This site on the spliceosomal protein DIB1 poses a mixed chemical problem: an antibody Fv must cover exposed aromatic and proline rings while accommodating nearby histidines and carboxylates, which are costly to bury without polar partners.

Target sequence: MSYFLPHLPSGWHVDEAIKSEEDRVVVLRFGHDWDSQCMMMDETLYSVAEKVQNFAVIYLVDITEVPDFNKMYELYDPCTVMFFYRNKHIMIDLGTGNNNKI

Starting Fv: VH: EVQLVESGGGLVQPGGSLRLSCATSGYTFSDYVMHWMRQAPGKGLEWVAGIIPDNGITSYADSVKGRFTISVDKSKNTLYLQMNSLRAEDTAVYYCARDLKPGIRSATLVFAVWGQGTLVTVSS VL: DIQMTQSPSSLSASVGDRVTITCRASQDVIALLNWYQQKPGKAPKLLIYYADTLESGVPSRFSGSGSGTDYTLTISSLQPEDFATYYCQQAKGIPPTFGAGTKVEIK

The predicted pose of the binder on its target:
């Protein structure tokens, strides 16, 4: 079964979403809904959203409509997924040296 | 002018089936997420299901999962709700609604445009 | 699911009165909170989205405020055409959920 992912409409909403979760990981997908890499990532995120809902919440962020984080998080790739826990960015070590994001 | 017109409501017995239609006009159908809401007589509003027409991704309320199917026909600019295994508690006015913004892959869950509704009565 | 509690369930007021309706969410909805008006026999109509943004064509006497779990719809000077039921709805979580409604009656 598919599950919708909510869209955050501004930088303020992104900040509030990150702050609002005491016990869950906040997962943010930065990019564009029409981007092919984002589409592939979003299929995976849709497929897991309900399964992980007790320990993670997933939001979509359009990097043109919400440019606030582009420079700070170096959001130059078409699709970026970032993880936050208790208002802190979680670094992900995939053995690539790019531990800030996926 | 954006218009949403529901049809297909009626009287049906428990365990029966109905198919609702929502004919749309005045906008680019495939650009907007579409939803079904319902309202039992004298009661509040309940979200039933939503669909992203571009890729067919759907979401359902738990109360209807496995019994209802939301779908679109993009060539006819029409949204559908197939309702199977109907129960008395499914009795309601059913509204189709359009999401606030063009959003090929995401939903705002702001129900900006509503149809007039179609009544479904499930009774023996 | 995120539960939405509206208060009051009903109220009576005179034309010209300031009317305030409150909506409380069971968790922080980060201002992803919408308000709808529904007149008898009609479909709901969007009034306010994202807590405080007025939908196009909605009279300026309607306003929204709030954050976190607590949100308010205000009608600054009640008009006869404002007789209706008002619903809040959170847009943070799936499923989106509505309050039970507040019926506003004109004295």
């Amino acid at each position: 079964m598919s599950y919708f992912l909510p869209h955050l409409p501004s930088g303020w909403h992104v900040d509030e979403a990150i702050k609002s979760e005491e016990d869950r990981v906040v997962v943010l997908r930065f990019g564009h809904d029409w981007d092919s890499q984002c589409m592939m990532m979003d299929e995976t995120l849709y497929s897991v959203a309900e399964k992980v809902q007790n320990f993670a919440v997933i939001y979509l962020v359009d990097i043109t409509e919400v440019p606030d984080f582009n420079k700070m998080y170096e959001l130059y790739d078409p699709c970026t997924v970032m993880f936050f826990y208790r208002n802190k960015h979680i670094m992900i070590d995939l053995g690539t040296g790019n531990n800030n994001k996926i | 002018e954006v218009q949403l017109v529901e049809s297909g409501g009626g009287l049906v017995q428990p365990g029966g089936s109905l198919r609702l239609s929502c004919a749309t006009s005045g906008y680019t159908f495939s650009d907007y997420v579409m939803h079904w809401m319902r309202q039992a007589p004298g009661k509040g509003l309940e979200w039933v299901a939503g669909i992203i027409p571009d890729n067919g991704i759907t979401s359902y309320a738990d109360s209807v999962k496995g019994r209802f199917t939301i779908s679109v026909d993009k060539s006819k600019n029409t949204l559908y709700l197939q309702m199977n295994s109907l129960r008395a508690e499914d009795t309601a006015v059913y509204y189709c609604a359009r999401d606030l913004k063009p959003g090929i892959r995401s939903a705002t869950l702001v129900f900006a445009v509503w149809g007039q509704g179609t009544l479904v009565t499930v009774s023996s | 699911d995120i539960q939405m509690t509206q208060s009051p369930s009903s109220l009576s007021a005179s034309v010209g009165d300031r009317v305030t309706i409150t909506c409380r969410a069971s968790q922080d909805v980060i201002a992803l909170l919408n308000w709808y008006q529904q007149k008898p026999g009609k479909a709901p109509k969007l009034l306010i989205y994202y807590a405080d943004t007025l939908e196009s064509g909605v009279p300026s006497r309607f306003s929204g405020s709030g954050s976190g779990t607590d949100y308010t719809l205000t009608i600054s000077s009640l008009q006869p055409e404002d007789f209706a039921t008002y619903y809040c709805q959170q847009a943070k979580g799936i499923p989106p959920t509505f309050g039970a409604g507040t019926k506003v009656e004109i004295k």

Every structure and binding outcome here is computed, not measured. Numbering is sequential along each chain. Binder residues are marked VH or VL, and unmarked residues belong to the target. Each trial modifies the current lead, initially the starting Fv, and is judged against it.

Q: VH I57 rests against S2, F4 and Y46, and VL L32 against P9 and H13. VH R105, in CDR-H3, contacts D33 and M39 and makes backbone hydrogen bonds with D33 and Y46. Is VH I57→Y + VH R105→D + VL L32→H tolerated without loss of predicted affinity?

A: No, predicted affinity falls sharply, and no reliable binding geometry emerges. A carboxylate beside D33 may be repelled, but the three effects cannot be separated.

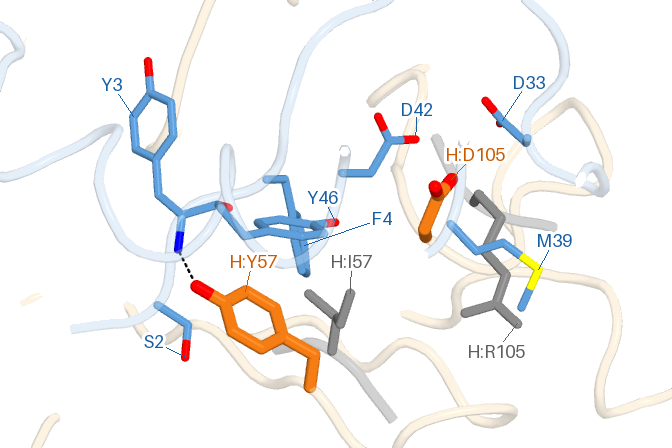
VH R105→D and VH I57→Y near F4, D33 and Y46, with old side chains gray, new ones orange and target residues blue. Only one of the repeated predictions is pictured each time, with dashes for its possible hydrogen bonds; the text goes by what most predictions agree on, which may be fewer bonds.

Q: VL K92 forms a salt bridge with E21 and lies near the like-charged R24. Does VH R105→V + VL L32→M + VL K92→H, which also alters the residues touching D33 and P9, enhance predicted binding?

A: No, it greatly reduces predicted binding. The Fv again cannot be placed with confidence, so no contacts are available to explain the loss.

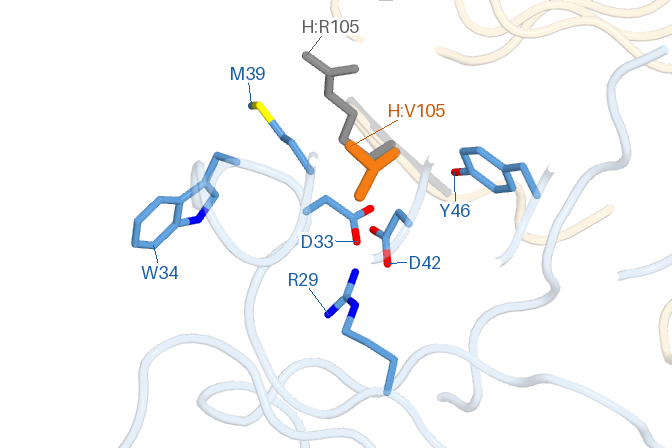
VH R105→V, overlaid on the earlier pose, near D33, M39 and Y46.

Q: In CDR-H3, VH I104 grazes D33 and VH T108 has no consistent partner. In CDR-L1, VL I30 meets the helical E16 and A17. How would you characterise the effect of VH I104→R + VH T108→D + VL I30→L?

A: Favourable: predicted binding improves, and this becomes the current lead. VH R104 lies against H7 and forms a salt bridge with E65, VH D108 hydrogen-bonds to H7, and VL L30 adds Y59. VH S106 trades its H7 and D33 contacts for a hydrogen bond to the L5 backbone, while VL K92 loses E21. The new polar pairings plausibly drive the gain, though none is tested alone here.

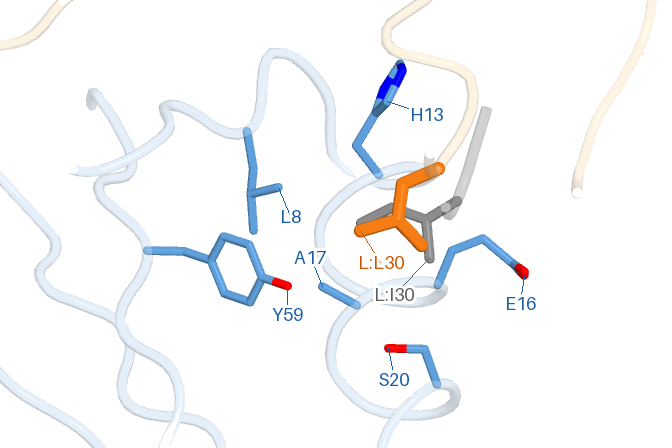
VL I30→L near E16, A17 and Y59.

Q: VH G103 skims D33 and W34, VH S106 bonds to the L5 backbone, and VH D108 bonds to H7. Rate VH G103→H + VH S106→A + VH D108→H: helps, hurts, or neutral?

A: It hurts predicted binding severely. VH H103 and VH A106 make only glancing contacts, and VH H108 touches H7 without a hydrogen bond. VH R104 loses H7 and E65, suggesting that the loop's polar contacts depend on one another.

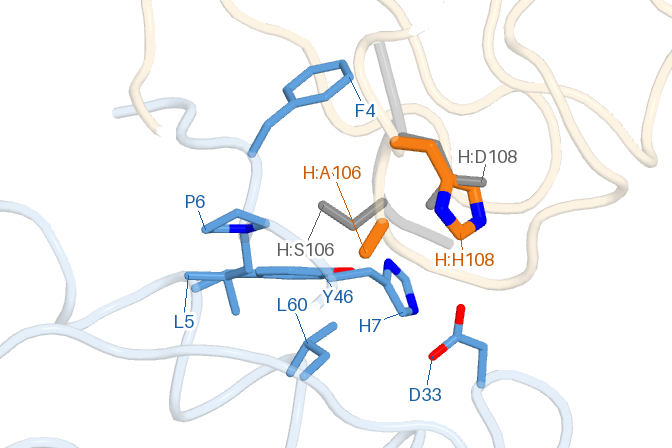
VH S106→A and VH D108→H near L5, H7 and D33.

Q: VL L30 sits against E16, A17 and Y59. Is the reversion VL L30→I tolerated without loss of predicted affinity?

A: Yes, and predicted affinity even improves, making this the current lead. Isoleucine touches the same residues, while VL K92 regains its E21 salt bridge, close to R24. The β-branched shape may fit this helix better. The earlier gain therefore appears to come from the VH pair.

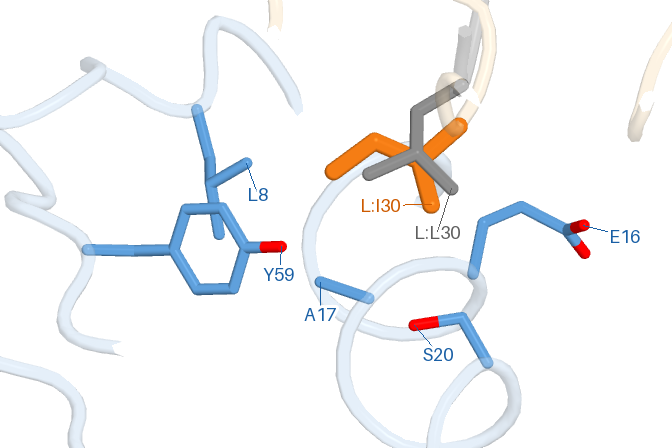
VL L30→I beside E16, A17 and Y59.

Q: VH G103 lies at the fringe of D33 and W34, and VL Y50, in CDR-L2, covers P9. Does VH G103→K + VL Y50→Q enhance predicted binding?

A: No, modelled binding is much weaker. VL Q50 keeps P9, and VH K103 reaches H7 and pairs with E65. However, VH K101 and VH R104 both lose their E65 salt bridges, so the added lysine seems to displace existing partners.

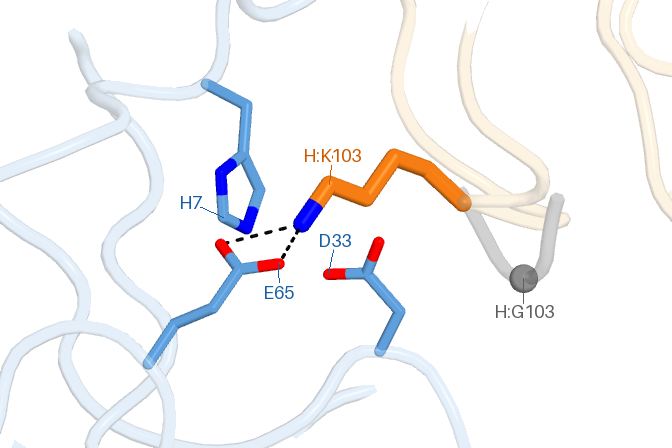
VH G103→K near H7, D33 and E65, with the old binder overlaid on the new pose.

Q: VH G103 makes only marginal contact, whereas VH D108 hydrogen-bonds to H7. How would you characterise the effect of VH G103→I + VH D108→I?

A: Unfavourable: predicted binding suffers greatly. VH I103 settles against H7 and D33, VH I108 hardly reaches H7, and VH R104 loses H7 and E65. Nonpolar bulk appears a poor exchange for these polar interactions.

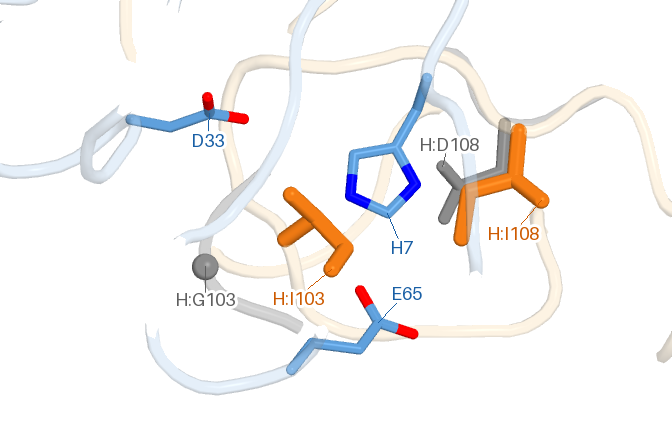
VH G103→I and VH D108→I near H7, D33 and E65.

Q: VH S59 touches F4, VL I30 meets E16, A17 and Y59, and VL L32 rests on P9. Rate VH S59→W + VL I30→N + VL L32→K: helps, hurts, or neutral?

A: It badly hurts predicted binding, leaving no dependable model of the complex. Polar VL side chains may spoil hydrophobic packing, or tryptophan may crowd F4.

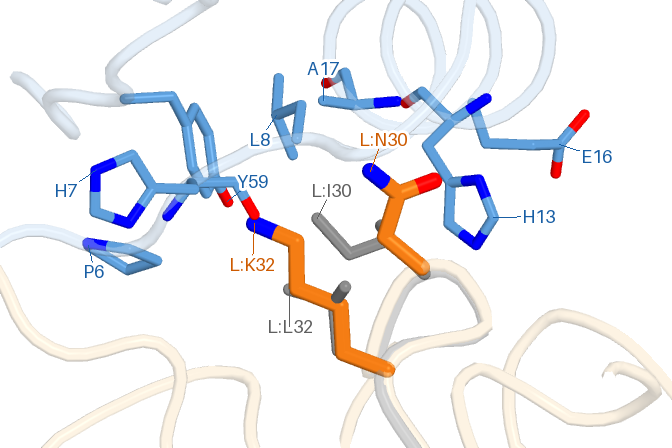
VL I30→N and VL L32→K, overlaid on the earlier pose, near H13, A17 and Y59.

Q: VH R104 lies against H7 and pairs with E65. Is VH R104→D tolerated without loss of predicted affinity?

A: No, much of the predicted affinity is lost. Aspartate gives up both partners and only brushes D33 and W34, while VH S106 switches from the L5 backbone to D33. This lone substitution shows that the position matters, probably because a long cation reaches E65 whereas a short anion is repelled by the acidic surroundings.

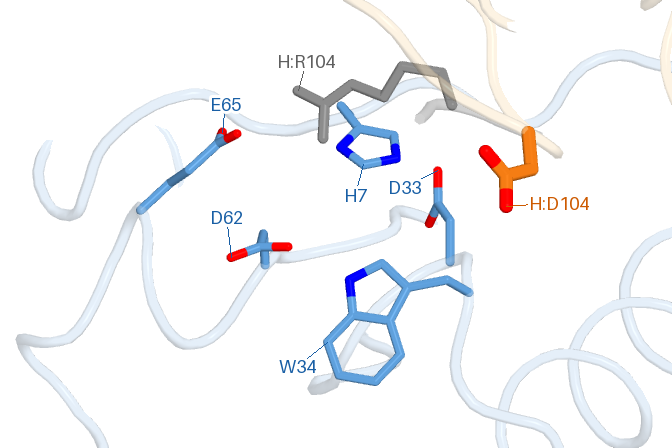
VH R104→D near H7, D33, D62 and E65.

Q: VH I52, in CDR-H2, contacts F4, and VL Y50 contacts P9. Does VH I52→L + VL Y50→L enhance predicted binding?

A: No, it reduces predicted binding. Both leucines keep those partners, and VH L52 adds Y46, so local contacts do not explain the decline. An indirect loss of the VH R104 contacts with H7 and E65 may contribute.

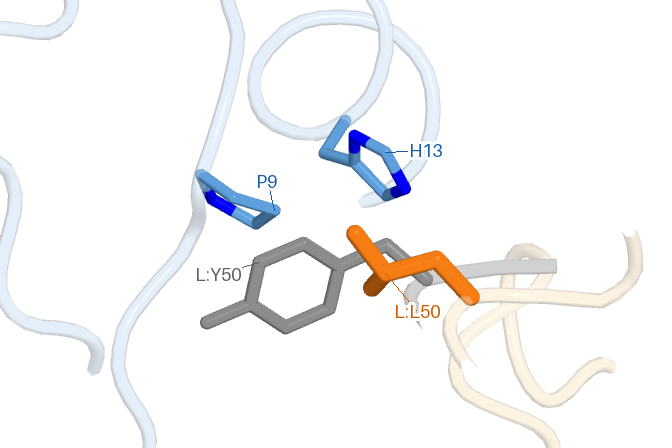
VL Y50→L near P9 and H13.

Q: VH R105 engages D33, M39 and Y46, while VL A31 touches W12 and makes a backbone hydrogen bond with H13. How would you characterise the effect of VH R105→S + VL A31→G?

A: Unfavourable: computed binding suffers. VH S105 keeps the Y46 bond and adds one to D42, but leaves D33 and M39. VL G31 retains H13 but loses W12. Smaller side chains probably sacrifice useful packing, and VH R104 also disengages from H7 and E65.

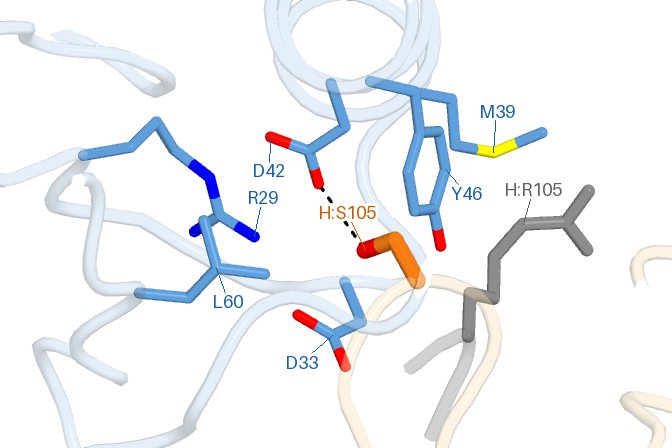
VH R105→S near D33, M39, D42 and Y46.

Q: VH D108 bonds to H7, VH L109 grazes F4, and VH V110 makes no lasting contact. Rate VH D108→V + VH L109→F + VH V110→T: helps, hurts, or neutral?

A: It hurts predicted binding greatly. VH F109 packs against F4, but neither VH V108 nor VH T110 holds the target. The aromatic contact apparently cannot offset the lost H7 bond or a possible change in loop support.

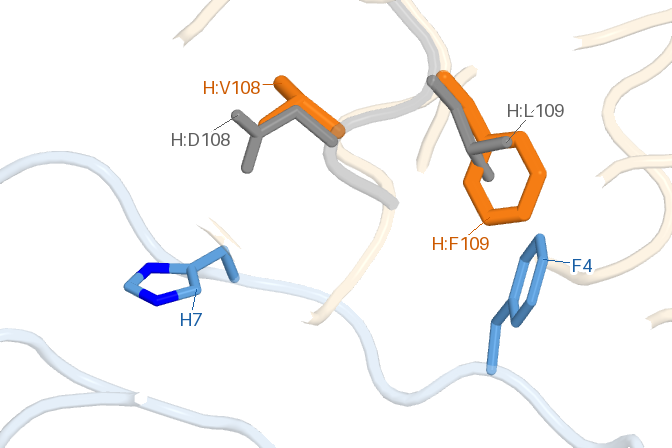
VH L109→F and VH D108→V near F4 and H7.

Q: VH R105 spans D33, M39 and Y46, and VH D108 bonds to H7. Is VH R105→S + VH D108→I tolerated without loss of predicted affinity?

A: No, predicted affinity drops. Serine preserves the backbone bonds and adds D42 but loses M39, while isoleucine touches H7 without bonding. VH R104 loses H7 and E65, and VH S106 loses L5, which may outweigh the new contacts.

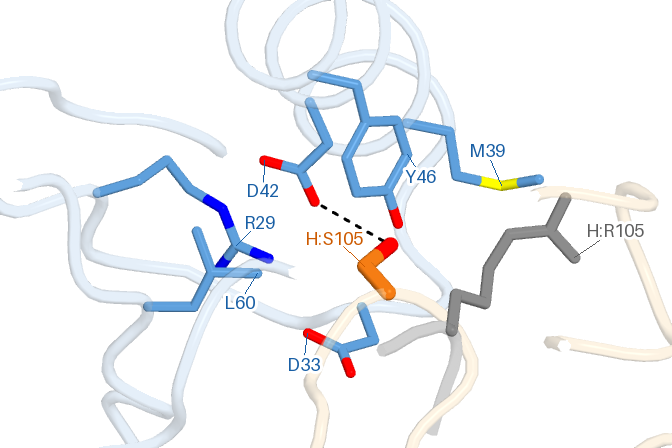
VH R105→S beside D33, M39, D42 and Y46.

Q: VH P53, in CDR-H2, has no regular target partner, and VL Y50 rests on P9. Does VH P53→V + VL Y50→N enhance predicted binding?

A: Yes, it enhances predicted binding and becomes the current lead. VL N50 keeps P9 and adds a backbone hydrogen bond with H13, while VL A51 reaches W12. VH L109 takes up F4 as VH I52, VH S59 and VH A107 release it. Compact, polar asparagine may let CDR-L2 sit closer, although VH V53, still without steady contact, could act through loop shape.

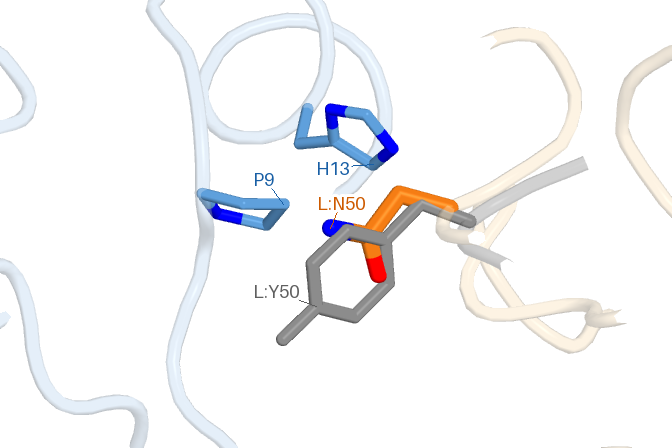
VL Y50→N near P9 and H13.

Q: VL L32 contacts P9, and in CDR-L3, VL K92 now leans on Y59 while VL G93 skims F4. How would you characterise the effect of VL L32→G + VL K92→L + VL G93→A?

A: Unfavourable: predicted binding suffers heavily, and the Fv's placement becomes uncertain. Removing the side chain against P9 is one possible cause.

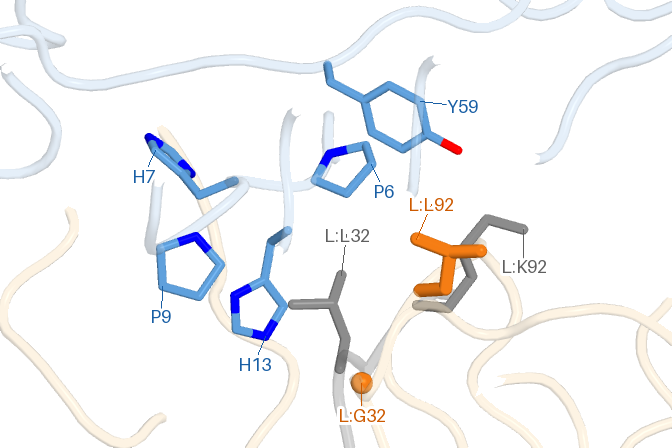
VL K92→L and VL L32→G near P9, H13 and Y59.

Q: VH R104 holds H7 and E65, and VH R105 engages D33, M39 and Y46. Rate VH R104→I + VH R105→P: helps, hurts, or neutral?

A: It hurts modelled binding severely. Neither new residue maintains contact, and the Fv shifts. Isoleucine cannot form a salt bridge, and proline restricts the backbone and removes its NH donor, so both may undermine the loop.

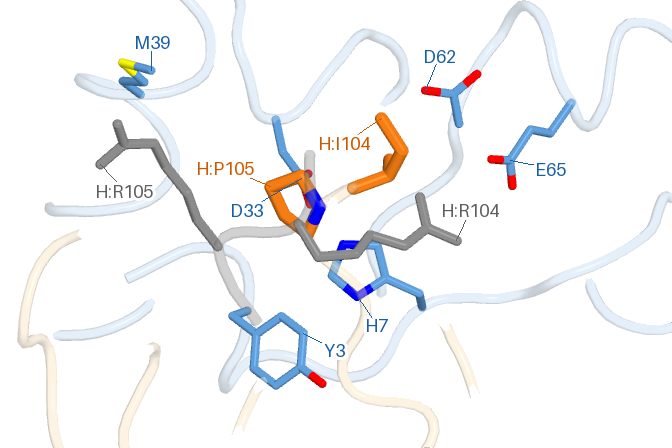
VH R104→I and VH R105→P near H7, D33, M39 and E65.

Q: VH S106 hydrogen-bonds to the L5 backbone, and VH D108 to H7. Is VH S106→K + VH D108→E tolerated without loss of predicted affinity?

A: No, predicted affinity falls steeply. In a shifted pose, VH K106 contacts H7 and pairs with E65, VH K101 loses its salt bridge, and VH E108 approaches the like-charged E65. Competition and repulsion may both contribute.

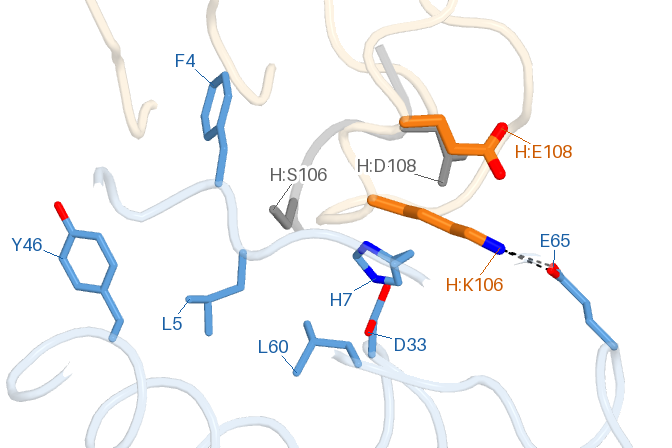
VH S106→K and VH D108→E near L5, H7 and E65.

The best design overall carries VH P53→V + VH I104→R + VH T108→D + VL Y50→N. It has a confidently modelled interface and is predicted to bind far better than the starting Fv.

Final sequence: VH: EVQLVESGGGLVQPGGSLRLSCATSGYTFSDYVMHWMRQAPGKGLEWVAGIIVDNGITSYADSVKGRFTISVDKSKNTLYLQMNSLRAEDTAVYYCARDLKPGRRSADLVFAVWGQGTLVTVSS VL: DIQMTQSPSSLSASVGDRVTITCRASQDVIALLNWYQQKPGKAPKLLIYNADTLESGVPSRFSGSGSGTDYTLTISSLQPEDFATYYCQQAKGIPPTFGAGTKVEIK

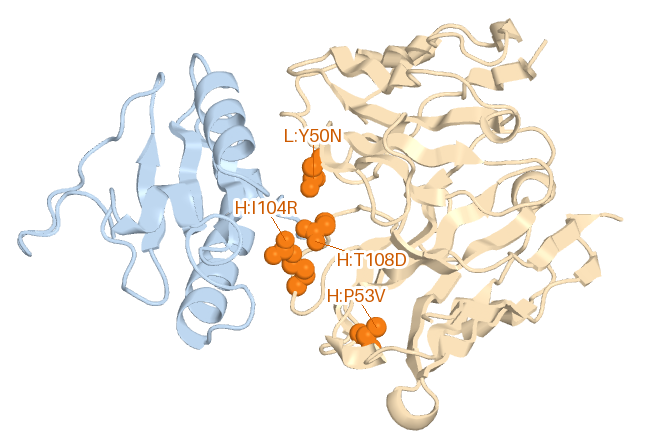
The final complex, with the target pale blue, the binder pale orange and side chains that differ from the start as orange spheres.

The predictions favour a polar CDR-H3 against this target's loops. A long cation at VH 104 joins VH K101 at E65, VH D108 bonds to H7, and the small VH S106 bonds to the L5 backbone. VH R105 combines backbone bonding with packing against D33 and M39. Elsewhere they favour modest hydrophobic side chains: VL I30 at A17 and Y59, VL A31 and VL A51 at W12, VL L32 at P9, and VH L109 and VL I94 at F4. The compact, polar VL N50 suits the edge between P9 and H13.

Single substitutions argue against aspartate at VH 104 and leucine at VL 30. Combined substitutions suggest, less certainly, avoiding bulk at VH G103, extra lysines that compete for E65, and replacement of VH R105, VH S106, VH D108 or VL L32. No added contact improves predicted binding when the salt bridge between VH R104 and E65 is lost in exchange.